User: What chemical problem does this site pose? The target is a LuxR family two-component transcriptional regulator from Gracilibacillus halophilus.

Target sequence: MKTTVVIADDQQMICDGLEVILMMEGDFEVLGSFQNGQDVIDFVQTQQPDVILMDIRMPGIGGIAATHQIKQMHPSIKIIMLTTFSQDEYMLEALKSGANGYILKDAGKGQLISSIRHSLSGQVFIPEKLQPALIEQLNHTDIKLYPYKTPLTSVGFI

Starting binder sequence: MSRRRRRLLRIAERMAERMAEIERWERENPERWRNHEDDERVLNYRIAMDMFRELAGELRELLAR

Model: A binder must cover a greasy surface while accommodating the charges around it. One target helix presents M13, I14, G17, V20, I21, M23 and M24 alongside acidic D16 and E19, and nearby target loops carry Q11, R57, T84, K105 and D106. The 65-residue binder meets this surface with its first and third helices. All structures and binding outcomes here are computed, not measured.

User: The first trial is N44I. Binder N44, in helix 3, lies against target Q11 and hydrogen-bonds to target T84. What happens?

Model: Predicted binding is stronger, and this becomes the incumbent, the best design so far. Isoleucine gives up the hydrogen bond but touches both target residues. Nonpolar contact probably pays better here than a polar bond that must compete with water.

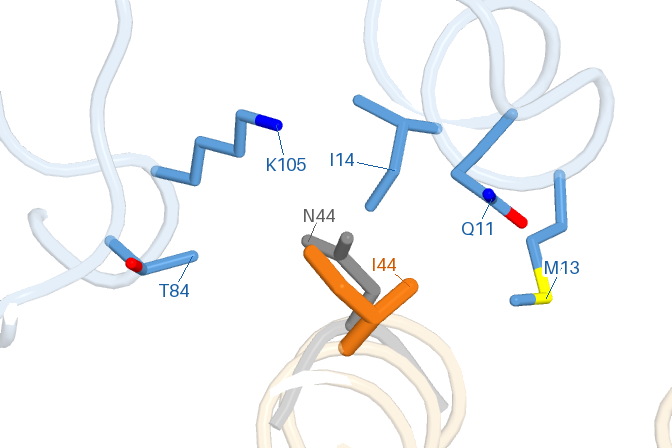
N44I near target Q11 and T84, with the old side chain gray, the new one orange and target residues blue. Only one of the repeated predictions is pictured each time, with dashes for its possible hydrogen bonds; some don't hold up in repeat predictions, and the text doesn't count them.

User: What about I47Y with L55K? Binder I47 touches target K105 and D106, while binder L55 covers target G17, V20, I21 and M24.

Model: The pair ranks far lower, and the binder has no reliable placement. Tyrosine may be too bulky, or lysine may put a charge on a hydrophobic patch; the trial cannot separate them.

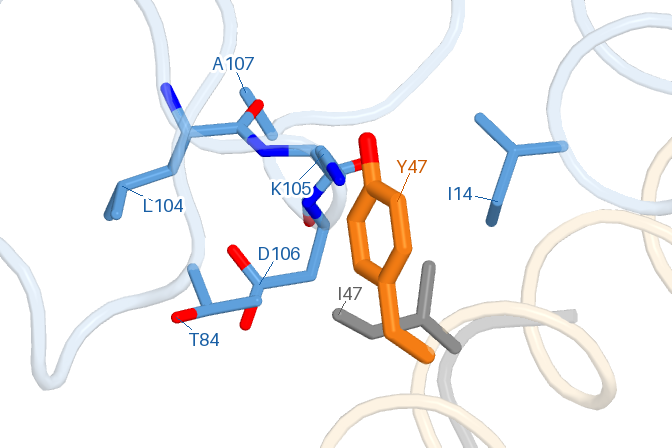
I47Y laid onto the incumbent's pose, near target I14, K105 and D106.

User: Binder A48 rests on target M13. How does A48Q fare?

Model: It ranks about the same, so the incumbent stays. Glutamine keeps that contact and hydrogen-bonds to target Q11. The cost of taking its amide out of water may cancel the gain.

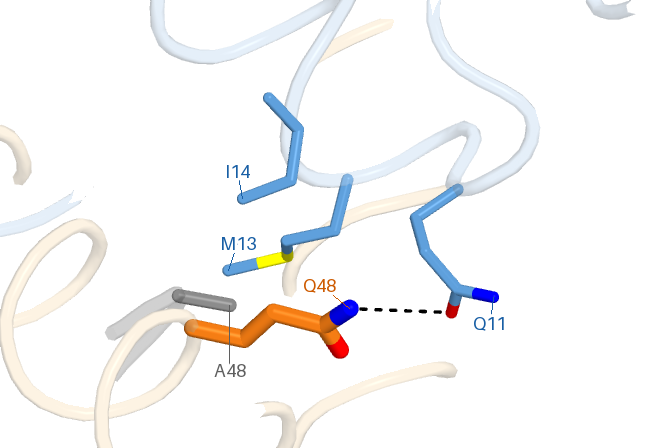
A48Q beside target Q11, M13 and I14.

User: And A48E at that spot on target M13, together with R34A, in binder helix 2 with no lasting target contact?

Model: Predicted binding is essentially unchanged, and neither is kept. Glutamate still touches target M13, and alanine makes no stable contact. Position 48 seems to have room for longer polar side chains.

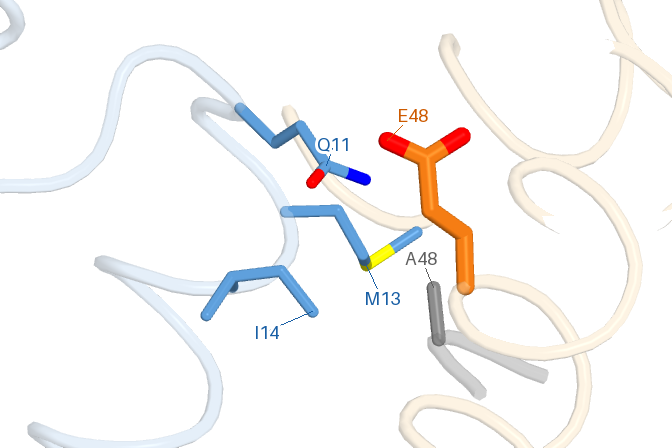
A48E beside target Q11, M13 and I14.

User: Next come M51Y and E58D. Binder M51 lies on target G17 and L18; binder E58 touches target M24 and forms a salt bridge with target K109.

Model: This variant is predicted to bind worse and is dropped. Aspartate preserves both interactions, while tyrosine adds contact with target I14 and a hydrogen bond to the target K105 backbone. The contacts do not explain the loss or assign it to either mutation.

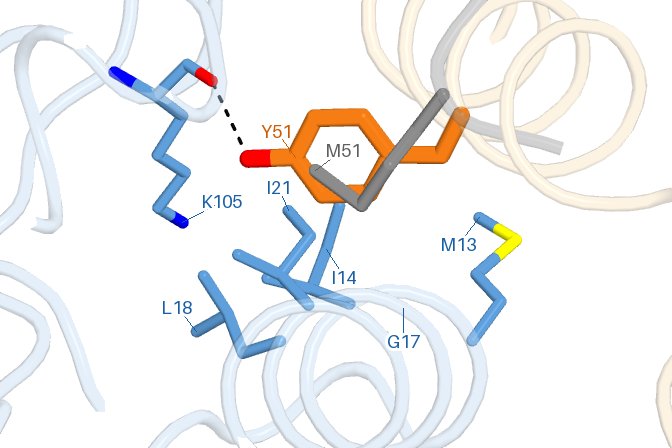
M51Y among target I14, G17, L18 and K105.

User: What do I11L and R41Q do? Binder I11, in helix 1, meets target D16, E19 and V20, and binder R41 has no regular partner on the target.

Model: Together they rank higher and join N44I in the incumbent. Leucine keeps the same neighbours, and glutamine grazes target Q11 and M13. Binder M15 now reaches target V20, and binder L59 reaches target M24. The helices may seat more snugly, though neither mutation can be credited alone.

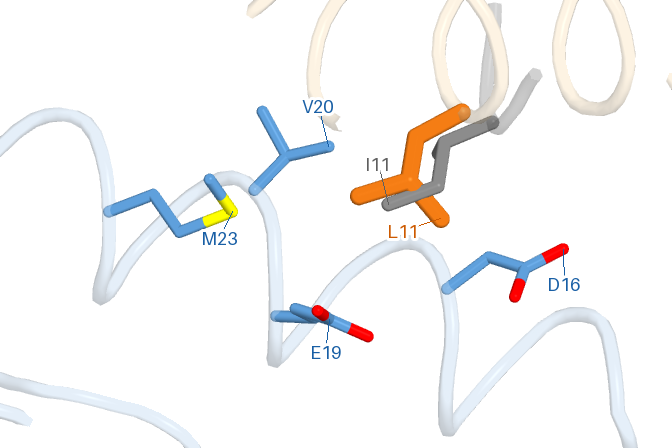
I11L against target D16, E19 and V20.

User: Binder F52 sits on target M13. What follows from F52M?

Model: Predicted binding is weaker, so phenylalanine stays. The new methionine holds no consistent target contact. A broad, rigid ring probably covers target M13 better than a flexible chain does.

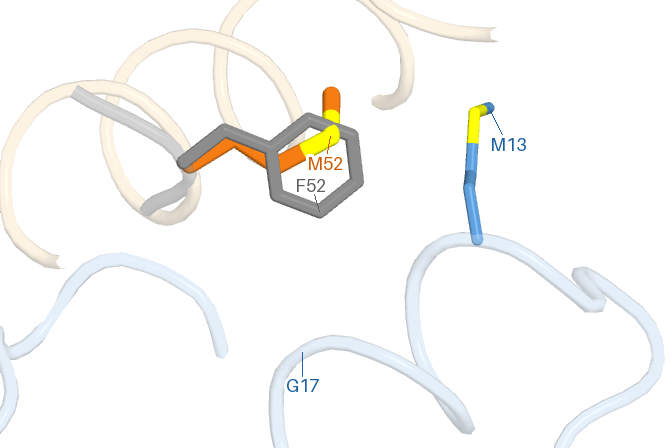
F52M near target M13 and G17.

User: How does A48Q do on the current incumbent, where the alanine still touches target M13?

Model: The ranking hardly moves, and the mutation is set aside. Glutamine hydrogen-bonds to target Q11 and contacts target M13 and I14. Binder M15 shifts from target V20 toward M13 and D16, and binder L43 loses target F85, so gains and losses may balance.

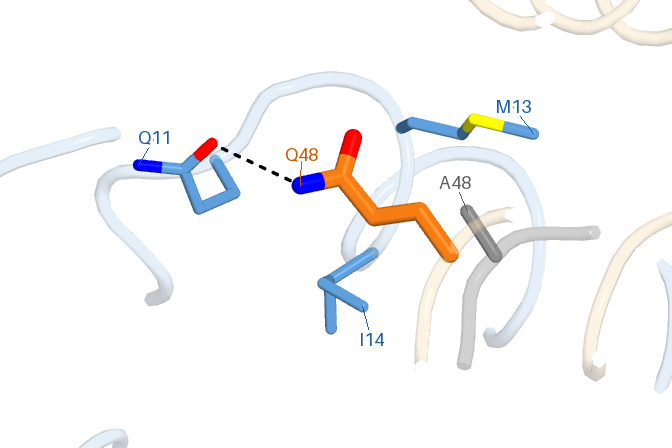
A48Q with target Q11, M13 and I14.

User: Consider L43Q with E58D. Binder L43 touches target F85, and binder E58 meets target M24 and K109.

Model: Predicted binding stays level, and the incumbent stands. Glutamine only brushes target T84 and S86, while aspartate retains the target M24 contact and the salt bridge. A shorter acid apparently suffices at 58.

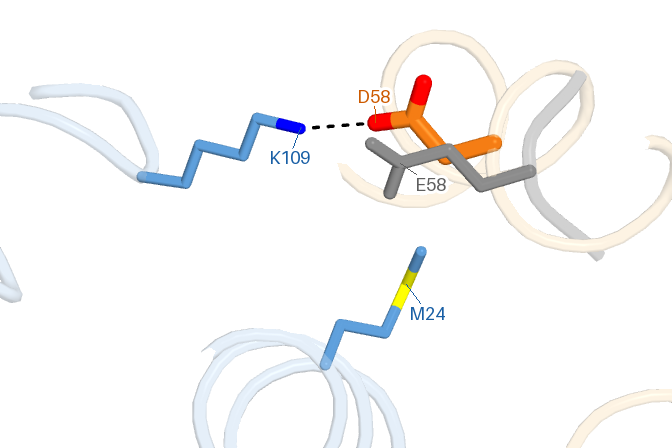
E58D beside target M24 and K109.

User: Binder I47 lies against target T84, K105 and D106. What does I47H do?

Model: It is predicted to bind far worse and is discarded. Histidine retains only target D106, and binder L43 loses target F85. A flat, polar ring seems a poor substitute for a branched aliphatic group here, which would also fit the earlier variant containing I47Y.

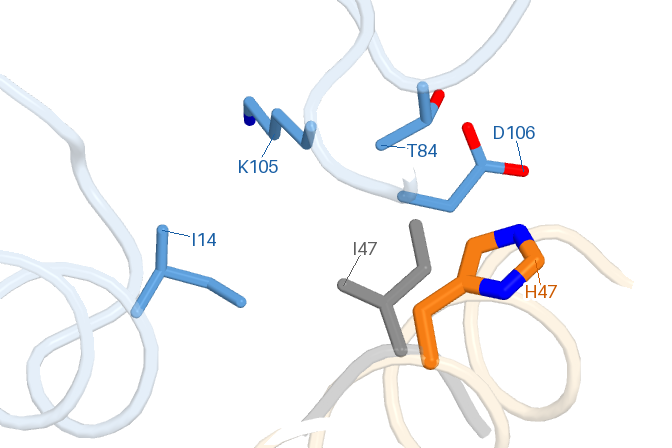
I47H among target T84, K105 and D106.

User: Now A48Q comes with G57P. Binder A48 touches target M13, while binder G57, in helix 3, makes no sustained target contact.

Model: The combination ranks higher, and both enter the incumbent. Glutamine again bonds to target Q11 and contacts target M13 and I14; proline stays off the target. Since A48Q alone was neutral on the same incumbent, the gain appears to need G57P, by itself or in partnership. The contacts do not explain why. Proline usually disrupts helices, so a change in backbone shape is one possibility.

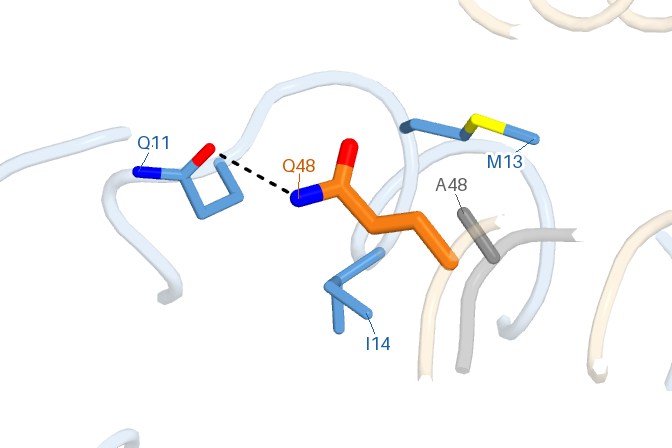
A48Q next to target Q11, M13 and I14.

User: What about L43A and D50G? Binder L43 now touches target T84, and binder D50 has no settled target contact.

Model: There is no real change in predicted binding, and neither is adopted. Both new residues lack lasting target contacts, suggesting that the leucine's contact was worth little.

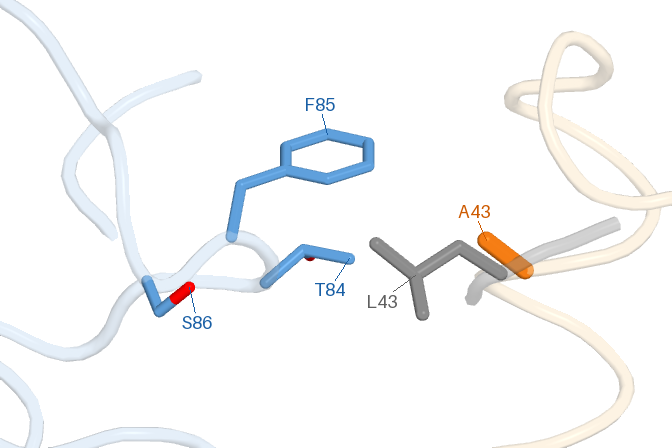
L43A near target T84, F85 and S86.

User: How does M51Y fare alone? Binder M51 currently rests on target I14 and G17.

Model: It ranks lower, so methionine remains. Tyrosine additionally reaches target L18 and K105, bonding to the latter's backbone, but binder L55 loses target M24. The ring may prop helix 3 away from the target, and it is the likely cause of the earlier loss with E58D. More contacts need not mean a better fit.

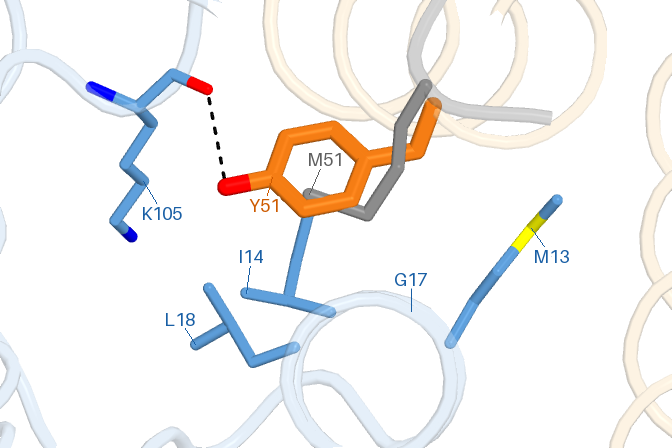
M51Y against target I14, G17, L18 and K105.

User: Take R7M with E58S. Binder R7 pairs with target E19 and touches target M23; binder E58 pairs with target K109 and touches target M24.

Model: Predicted binding is weaker, and the incumbent holds. Each replacement keeps its contact with the target methionine, but both salt bridges disappear. Losing charge pairing is a plausible cause, although each bridge's share is unknown.

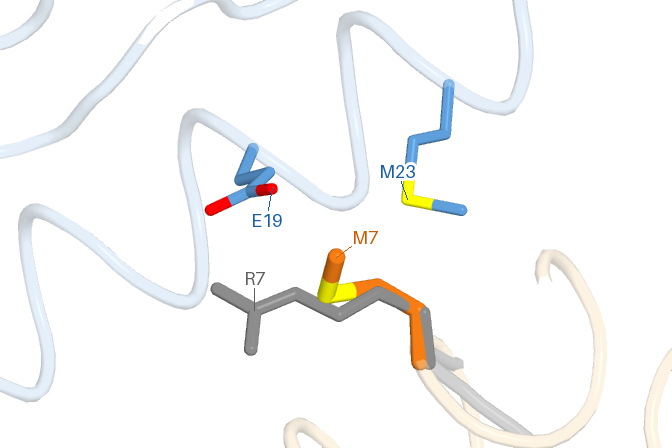
R7M beside target E19 and M23.

User: And L43A by itself, replacing the binder leucine that touches target T84?

Model: It ranks about level and is not carried forward. Alanine just skims target T84 and F85, and binder E54 loses hold of target K109. Neither change seems to matter much here.

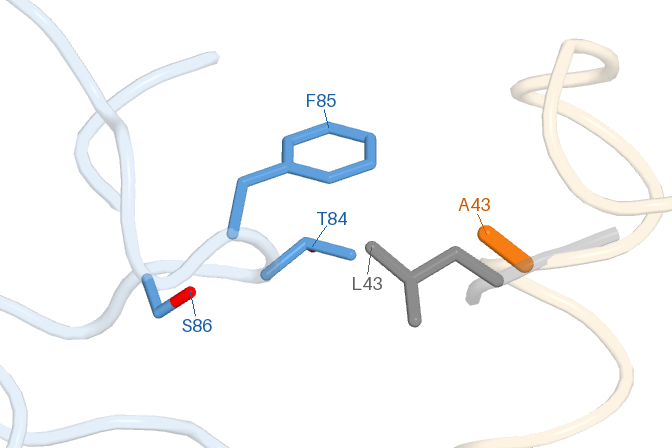
L43A with target T84, F85 and S86.

User: Binder R3, in helix 1, and W33, in helix 2, have no persistent target contacts. What do R3P and W33F do?

Model: Predicted binding is much the same, and neither is retained. The replacements also stay clear of the target, which probably explains the tolerance.

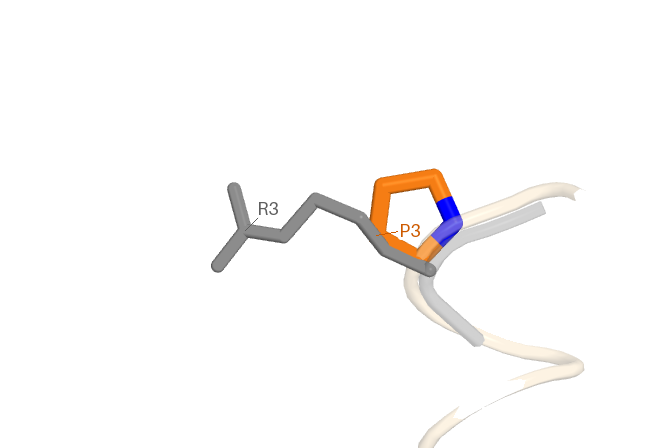
R3P, with no target residue close enough to be drawn.

User: Next are M15K and E40S. Binder M15 covers target M13, D16 and G17, and binder E40 forms a salt bridge with target R57.

Model: Predicted binding is far weaker, with no dependable docking arrangement, so both are rejected. Lysine may bury a charge despite the nearby target D16, and serine cannot form the salt bridge. Either or both could be responsible.

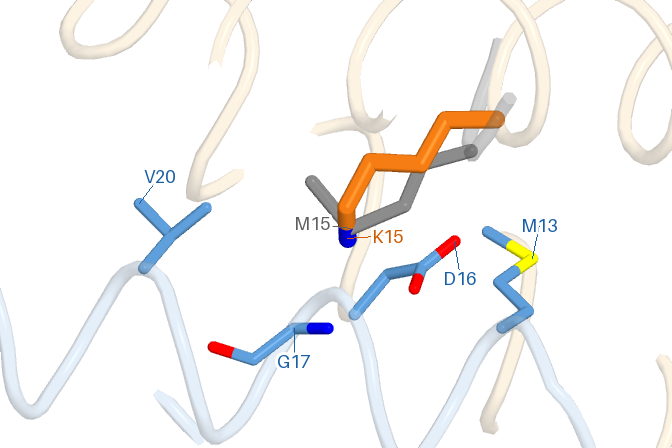
M15K near target M13, D16, G17 and V20.

User: What of R18Q with F52Y? Binder R18 hydrogen-bonds to target Q11, and both it and binder F52 touch target M13.

Model: The pair ranks about even, leaving the incumbent in place. The hydrogen bond goes, but both replacements still touch target M13. Unlike methionine, tyrosine preserves the ring at 52, which may be what counts.

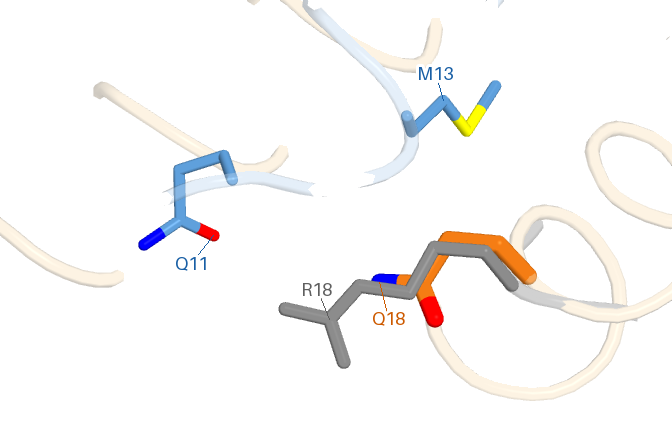
R18Q beside target Q11 and M13.

User: And M51N with L55F? Binder M51 lies on target I14 and G17, and binder L55 on target G17, V20, I21 and M24.

Model: This design ranks far lower and is dropped. Asparagine makes no lasting target contact, and phenylalanine keeps target V20, I21 and M24 but loses G17. Target G17 is thus left by both, probably loosening the hydrophobic centre, though their separate effects are unknown.

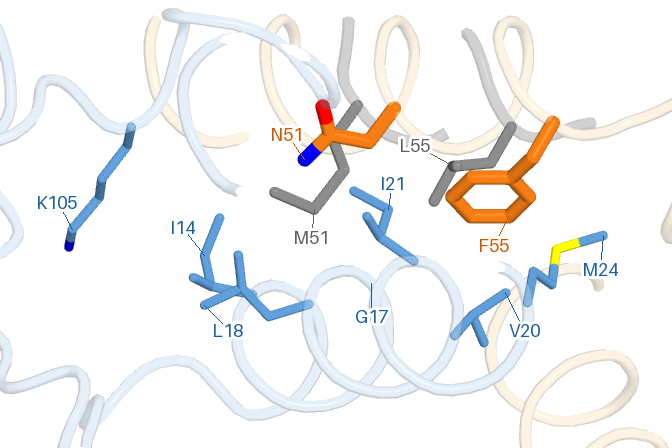
M51N and L55F around target I14, G17, V20, I21 and M24.

User: Which design is best overall?

Model: The incumbent carrying I11L, R41Q, N44I, A48Q and G57P. It is predicted to bind far better than the start, and its interface is modelled with confidence.

Final sequence: MSRRRRRLLRLAERMAERMAEIERWERENPERWRNHEDDEQVLIYRIQMDMFRELAPELRELLAR

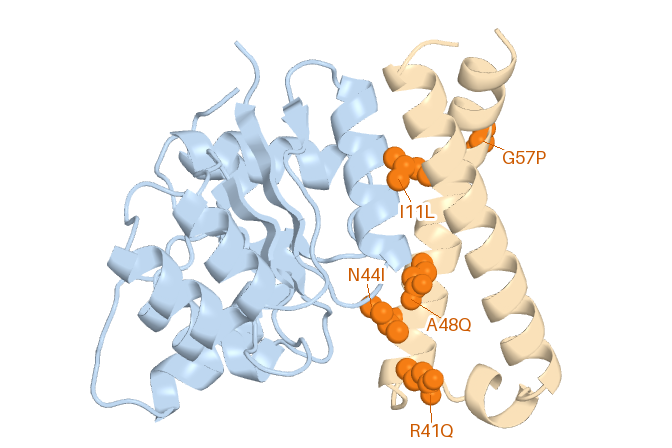
The whole final complex, with the target pale blue, the binder pale orange and side chains that differ from the start as orange spheres.

User: So what does this target want from a binder?

Model: The predictions favor a closely fitted hydrophobic face. On binder helix 3, that means isoleucine at 44 and 47 against the target loops, slender methionine at 51 over target I14 and G17, and an aromatic ring at 52 on target M13. They also favor leucine at binder 55 over target V20 and I21, and leucine at 11 and methionine at 15 on helix 1, though these were only changed in pairs.

Around that face, paired trials support keeping opposite charges matched: binder R7 with target E19, binder E40 with target R57, and an acid at binder 58 with target K109. Binder positions 43 and 48 are forgiving, and the benefit associated with proline at 57 remains unexplained. The predictions argue against rings at binder 47 or 51, losing the ring at 52 and, less certainly, lysine at 15 or 55 or asparagine at 51 paired with phenylalanine at 55.